Interviewer: A tyrosine on one helix of our target, MPN domain-containing protein, offers its broad ring to a 64-residue minibinder.

The target sequence is: MPRSLTVIDAHSRLASSDEHDNRIIQQAISLLEHRLFAQGPLLQSPQDAQDYLRLTLMPEPNEVFVACFLSSRHQVIACETLFRGTIDSATIHPRVVIQRGLERNCSALIIAHNHPSGDTEPSSADKVLTQRLKSALEYVDIRLLDHFIIGRGRPFSFAEAGLL

The starting binder is: MYEEFLREYPGFDSDDPAELRRELLRMLDTFEEAEAAGEGPPSPEFLARMRSDVRRYRAALAAQ

Backbone model:
Amino acid sequence: MPRSLTVIDAHSRLASSDEHDNRIIQQAISLLEHRLFAQGPLLQSPQDAQDYLRLTLMPEPNEVFVACFLSSRHQVIACETLFRGTIDSATIHPRVVIQRGLERNCSALIIAHNHPSGDTEPSSADKVLTQRLKSALEYVDIRLLDHFIIGRGRPFSFAEAGLL
Amino acid sequence: MYEEFLREYPGFDSDDPAELRRELLRMLDTFEEAEAAGEGPPSPEFLARMRSDVRRYRAALAAQ
């Protein structure tokens, strides 16, 4: 007969630790939502947007594509999940992104997706998708400001890498 | 494809944002089809129409 008490103890400690960690993460998400979506003197910064995307996308078990729509003053209007599943140019349709951007009357856009593997390096498919989206958005006067790849550690930024 | 679009959709005077958005999406579909077919860049007339429709759309939203 296996020793069930030892397994139960390990599961209990892991579950308690996971609950504590999840509470901290949710508190951080709530703080960042307040900074990003608040009206008034709170500063919105590129780091706050990146941190928000990192915290919300890193725990996702599948690839998820998010768009943050920005005003002409680069204030966040909304962040929306647009696609779930394998992220490539066959699944991400520029038409859908542009339709949502026009409906939000956005002037600028930040996109992000996660790699559940934890690797933050862009694939060739990520690079092709990014260029297609950038080109299409320019026709409707929407500026693509960055594309973040979320994994373990620091996110990859297309803008910092000179790939925009 | 661009000349055919301009002939079929000669333009309209409505400032209805939904109609302007639909036309912009048709123009993007036309651009994507033309690129897939290996056609050259859009004509100056097509681009001028698209830029005009973007301006009209944003003005219509700002008036709401």
């Amino acid at each position: 007969m296996p020793r069930s008490l030892t397994v139960i103890d390990a599961h209990s400690r892991l579950a308690s630790s996971d609950e504590h960690d999840n509470r901290i993460i949710q508190q951080a998400i709530s703080l960042l939502e307040h900074r990003l979506f608040a009206q008034g003197p709170l500063l919105q910064s590129p780091q706050d947007a990146q941190d928000y995307l990192r915290l919300t996308l890193m725990p996702e078990p599948n690839e998820v594509f998010v768009a943050c729509f920005l005003s002409s003053r680069h204030q966040v209007i909304a962040c929306e999940t647009l696609f779930r599943g394998t992220i490539d140019s066959a699944t991400i349709h520029p038409r859908v992104v542009i339709q949502r951007g026009l409906e939000r009357n956005c002037s600028a856009l930040i996109i992000a997706h996660n790699h559940p593997s934890g690797d933050t390096e862009p694939s060739s498919a990520d690079k092709v998708l990014t260029q297609r989206l950038k080109s299409a958005l320019e026709y409707v006067d929407i500026r693509l400001l960055d594309h973040f790849i979320i994994g373990r550690g620091r996110p990859f930024s297309f803008a910092e890498a000179g790939l925009l | 494809m661009y000349e055919e679009f301009l002939r079929e959709y000669p333009g309209f005077d409505s400032d209805d944002p939904a109609e302007l958005r639909r036309e912009l999406l048709r123009m993007l579909d036309t651009f994507e089809e033309a690129e897939a077919a290996g056609e050259g860049p859009p004509s100056p007339e097509f681009l001028a129409r698209m830029r005009s429709d973007v301006r009209r759309y944003r003005a219509a939203l700002a008036a709401q």

How do they meet?

Designer: All structures and binding effects here are computed rather than measured. That tyrosine, Y139, meets the binder's F31 on helix 2 and L47 and M50 on helix 3. The target's I98, L102 and V140 add hydrophobic surface, while its R95, E103 and N105 offer polar groups.

Interviewer: Suppose the binder takes the mutation P42V. What happens to binding?

Designer: Predicted binding decreases. P42 sits in a loop and only grazes the target's Y139, yet with valine the binder has no reliable placement. Proline restricts the backbone, so its value may lie in shaping the loop.

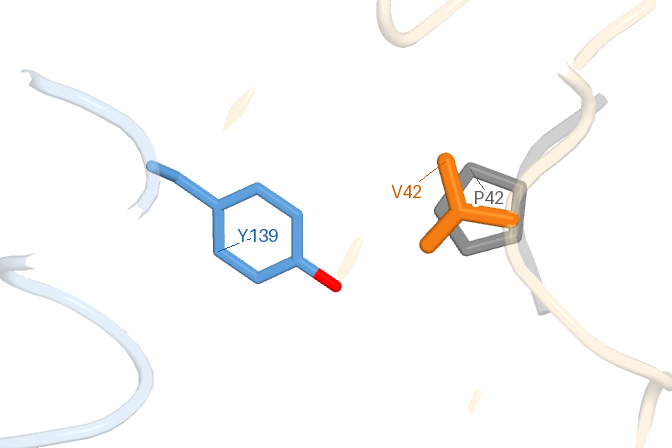
P42V overlaid on the earlier pose, with the old side chain gray, the new one orange and target Y139 blue. Only one of the repeated predictions is pictured each time, with dashes for its possible hydrogen bonds; the description keeps to bonds found in a majority of the models.

Interviewer: Pick the word for the L25Q candidate's binding: stronger or weaker?

Designer: Weaker, by prediction. L25, on helix 2, lies against the target's R95 and Q99, whose side chains have nonpolar stems. Glutamine probably covers those stems less well, and the pose becomes uncertain. The start remains the running best.

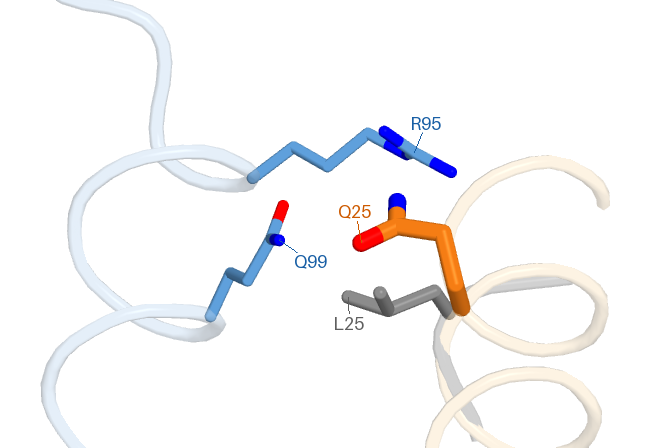
L25Q overlaid on the earlier pose, beside target R95 and Q99.

Interviewer: What is the expected outcome of R26E relative to the running best?

Designer: Likely much improved. Neither residue at this helix 2 position keeps a steady target contact, so contacts don't explain it. Reversing the charge may suit the target's positive R95, which pairs with the binder's D29 a turn away. R26E is carried forward.

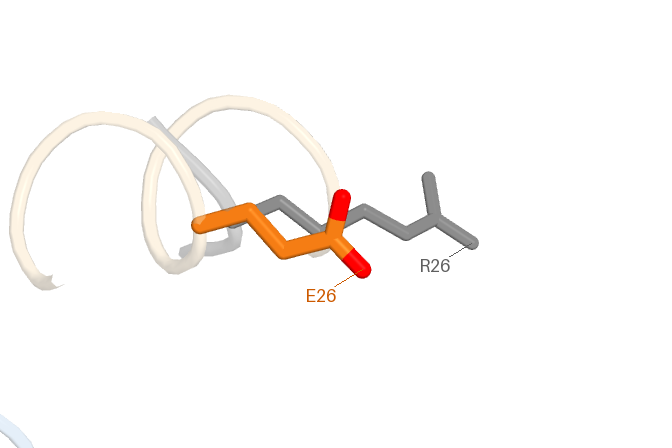
R26E, with no target residue close enough to be drawn.

Interviewer: Would R58H bind the target less well than this new running best?

Designer: Yes, far less well in the prediction. From helix 3, R58 hydrogen bonds to the target's N105 and the backbone of its C106. Histidine leaves no dependable pose, plausibly because it lacks arginine's reach and spread of hydrogen bond donors.

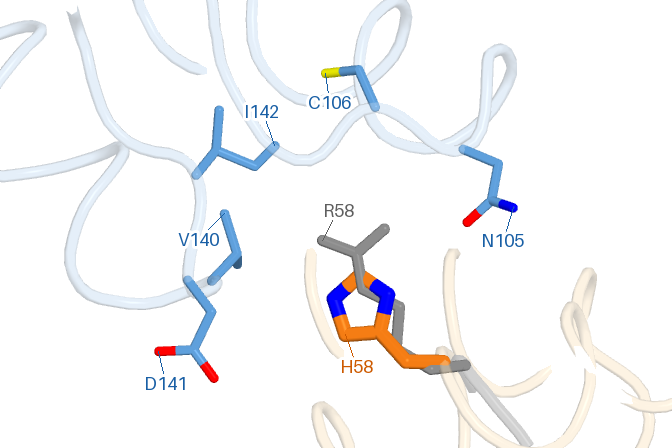
R58H with target N105, C106, V140, D141 and I142.

Interviewer: Does P42A retain less affinity than the running best?

Designer: Yes, it is predicted to retain far less. In the running best, the loop's P42 rests on the target's Y139, while the alanine candidate cannot be placed with confidence. Since valine also does worse, proline's ring probably matters for loop shape, packing or both.

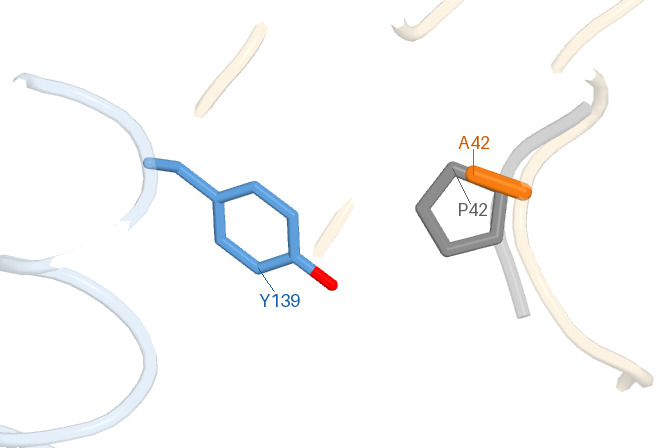
P42A overlaid on the earlier pose, beside target Y139.

Interviewer: Up, down or flat: how do V54H and R58D together affect binding?

Designer: Sharply down, as modelled. On helix 3, V54 fits against the target's V140 and D141, and R58 bonds to its N105 and C106. The pair leaves the pose unresolved. Histidine may crowd the site and aspartate may repel D141, but their effects can't be separated.

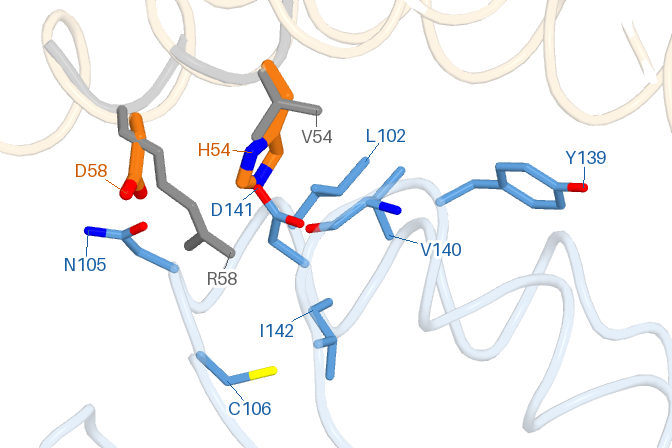
V54H and R58D overlaid on the earlier pose, near target N105, C106, V140 and D141.

Interviewer: Suppose L25Q comes in again, now alongside E26. What happens to binding?

Designer: Computed binding decreases greatly. Leucine's packing against the target's R95 and Q99 again gives way to an uncertain pose. Whatever E26 contributes, it apparently cannot make up for a polar side chain next door.

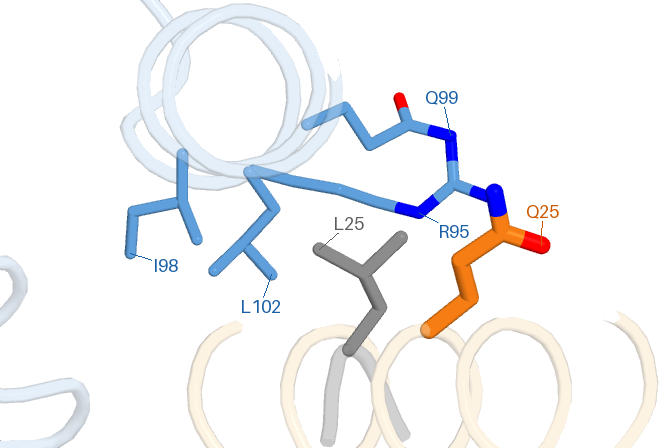
L25Q with target R95, I98, Q99 and L102.

Interviewer: Is the R21A candidate's binding stronger or weaker?

Designer: Much weaker, by prediction. R21 stretches from helix 2 across the target's L102 and E103, and alanine yields no trustworthy placement. Arginine probably suits this spot because its long stem covers the leucine while its positive tip approaches the glutamate.

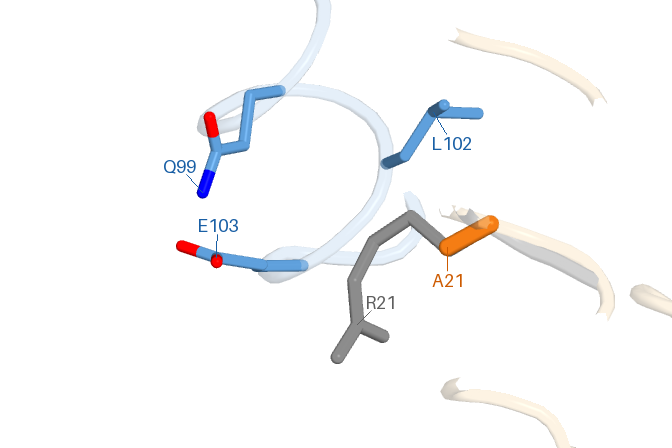
R21A overlaid on the earlier pose, with target Q99, L102 and E103.

Interviewer: Give the expected outcome of V54R with Y57V, relative to the running best.

Designer: Likely severely impaired. Y57, on helix 3, leans on the target's L102 and hydrogen bonds to its backbone, a bond valine's side chain cannot make. Arginine at 54 may also be too bulky beside the target's V140. No clear pose emerges, and either mutation could be responsible.

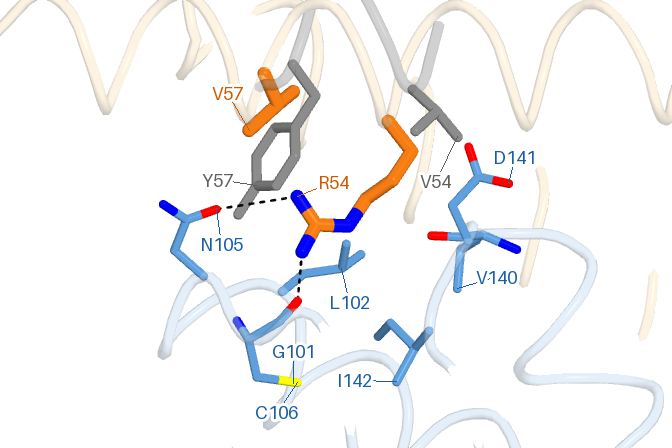
V54R and Y57V with target residues including L102, V140 and D141.

Interviewer: Would F31I bind less well than the running best?

Designer: No, it is predicted to bind far better. Both side chains reach from helix 2 to the target's Y139. With isoleucine, the binder's L28 also meets Y139, giving up the target's A136 and V140. The smaller residue may let the helix settle more snugly around the tyrosine. F31I joins R26E in the running best.

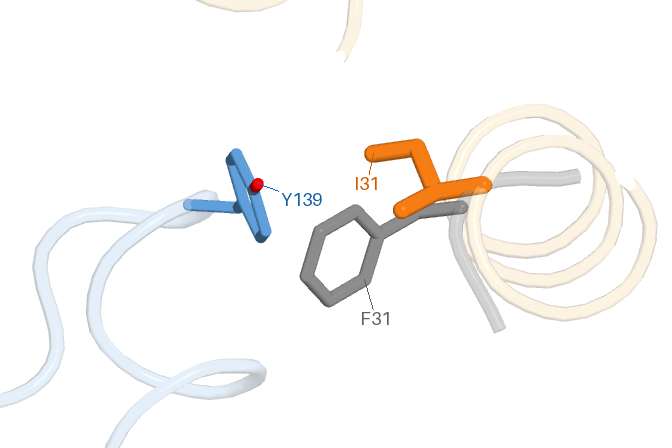
F31I beside target Y139.

Interviewer: Does L25S retain less affinity than that design?

Designer: Yes, much less is expected. Where leucine covers the target's R95 and Q99, serine merely brushes Q99. The binder's R21 gains a salt bridge to target E103, but its V54 loses touch with target D141. As with glutamine, the likely cost is lost nonpolar packing.

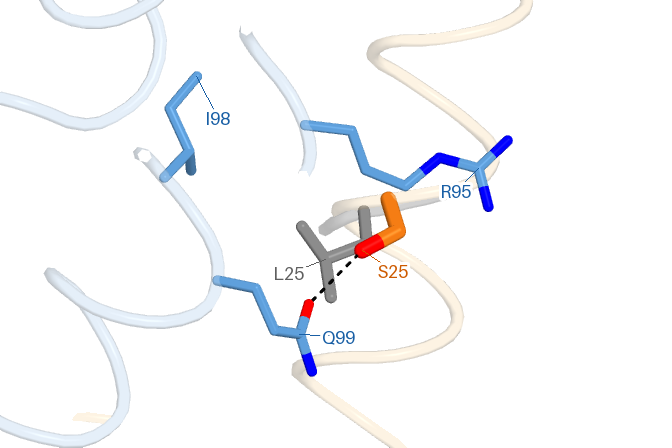
L25S with target R95, I98 and Q99.

Interviewer: Up, down or flat for Y9N together with L28I?

Designer: Up, as modelled. Loop position 9 has no lasting target contact either way. On helix 2, I28 meets the target's I98 and Y139 just as leucine does, and the binder's R21 gains a salt bridge to target E103. Isoleucine's branching may refine the fit, but neither mutation can be credited alone. Both are carried forward.

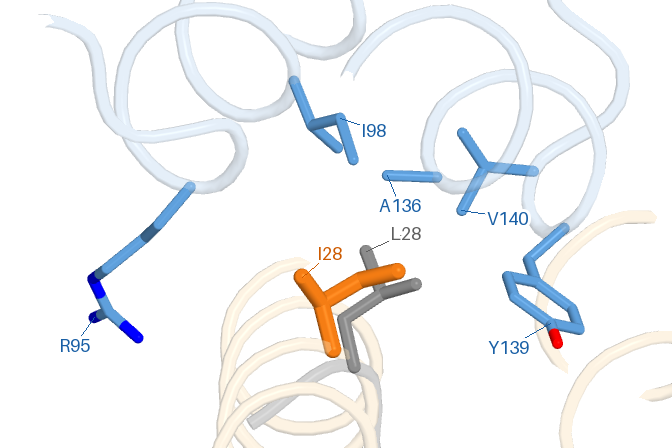
L28I with target R95, I98, A136, Y139 and V140.

Interviewer: If R58E is introduced, what happens to binding?

Designer: Predicted binding decreases steeply. Arginine's hydrogen bonds to the target's N105 and C106 backbone give way to an unsettled pose. Glutamate cannot donate such bonds and may repel the target's D141. Together with histidine's result, this suggests a need for a long, positive donor.

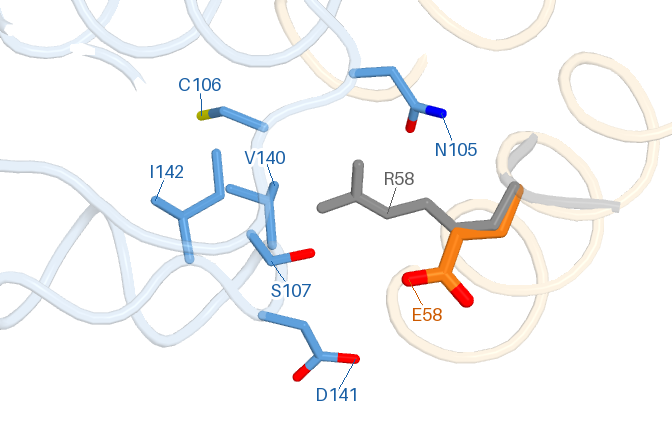
R58E overlaid on the earlier pose, near target N105, C106 and D141.

Interviewer: Which word fits L61Q's binding, stronger or weaker?

Designer: Neither; it is predicted to be about equal. Leucine and glutamine both lie against the target's N105 from the end of helix 3. That polar partner seems to accept either kind of side chain. The running best keeps L61.

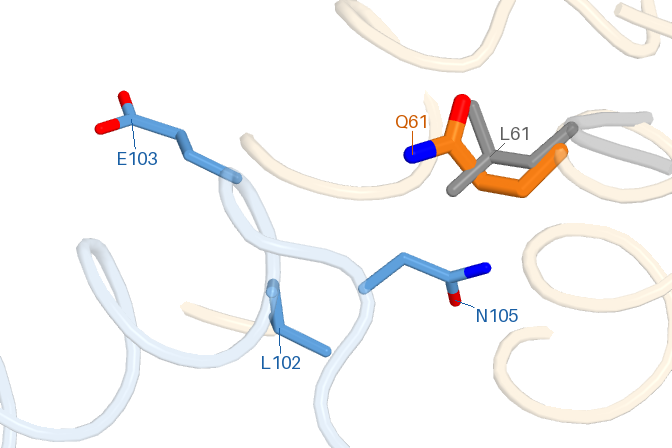
L61Q with target L102, E103 and N105.

Interviewer: Report the expected outcome of L47W relative to the running best.

Designer: Likely greatly impaired. L47, on helix 3, nestles against the target's Y139. Tryptophan holds no consistent target contact, the binder shifts position, and its R21 loses the salt bridge to target E103. The large ring probably cannot fit where leucine does.

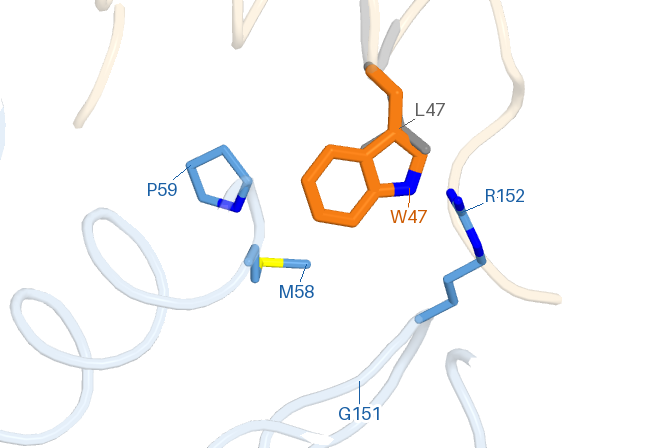
L47W with the old binder overlaid on the new pose, near target M58, P59, G151 and R152.

Interviewer: Would E26D bind less well than the running best?

Designer: No, about as well in the prediction. On helix 2, E26 now skims the target's R95, whereas aspartate forms a salt bridge with it. That brings no clear benefit, suggesting that charge matters more here than a particular pairing. E26 stays.

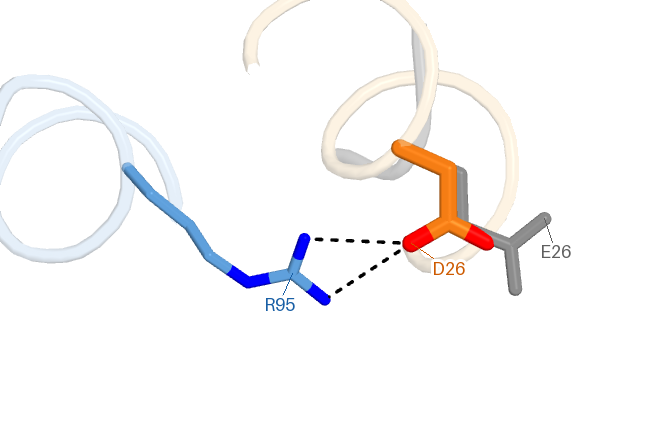
E26D beside target R95.

Interviewer: Does I28G retain less affinity than the running best?

Designer: Yes, its computed affinity is far lower. I28 spans the target's I98 and Y139, and with glycine there is no convincing pose. Removing the side chain probably leaves a hydrophobic gap, and glycine may also loosen helix 2.

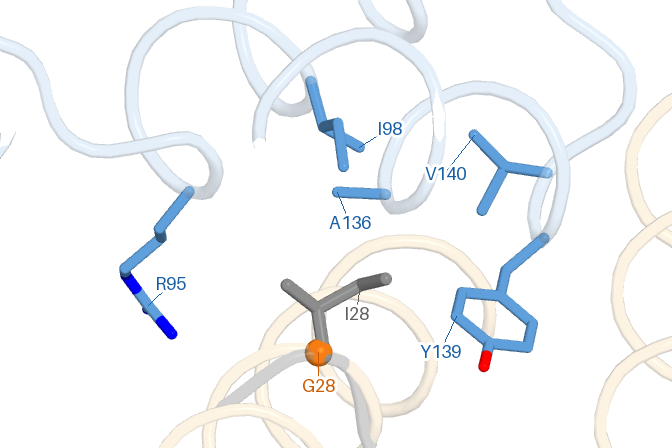
I28G overlaid on the earlier pose, with target residues including I98 and Y139.

Interviewer: Up, down or flat: how do L25R and I28E together affect binding?

Designer: Far down, by prediction. L25 covers the target's R95, I98 and Q99, with a backbone hydrogen bond to R95, while I28 touches the target's I98 and Y139. With both changed, the placement is doubtful. Burying charges on this face of helix 2 is probably costly, though each mutation's share is unknown.

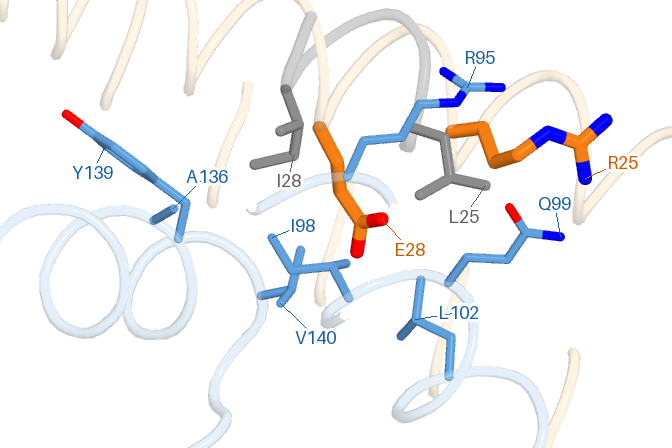
L25R and I28E overlaid on the earlier pose, near target R95, I98, Q99 and Y139.

Interviewer: Which candidate is best overall?

Designer: The one carrying Y9N, R26E, L28I and F31I. It is predicted to bind far better than the start, with a confidently modelled interface.

Its sequence is: MYEEFLRENPGFDSDDPAELRRELLEMIDTIEEAEAAGEGPPSPEFLARMRSDVRRYRAALAAQ

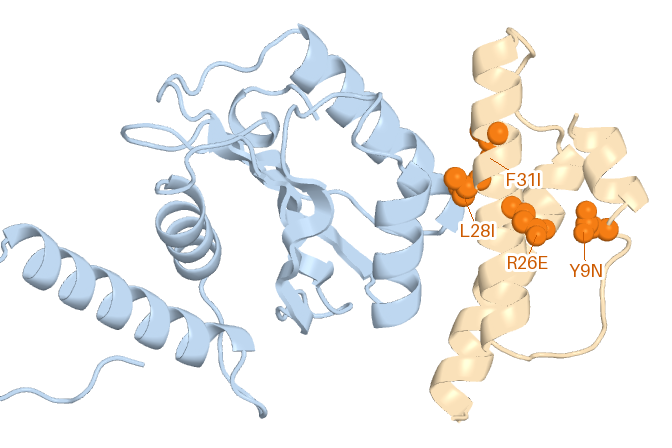
The whole complex, with the target pale blue, the binder pale orange and side chains that differ from the start as orange spheres.

Interviewer: What does this target want from a binder?

Designer: The predictions favor compact nonpolar side chains around the target's Y139, supplied by the binder's I28, I31, P42, L47 and M50. They also favor the binder's L25 across target R95, I98 and Q99. The best candidate keeps L24 and Y57 against target L102 and V54 against target V140, though none is varied alone.

Around that core, they favor arginine at binder position 58 for target N105 and C106, and at binder position 21 for target L102 and E103. Either acidic residue suits binder position 26, while the binder's D29 and E32 pair with target R95 and R132. Binder position 61 accepts leucine or glutamine.

Within the binder, the predictions argue against polar residues at 25, glycine at 28, tryptophan at 47, replacing the loop's P42, and trading R21 or R58 for something shorter.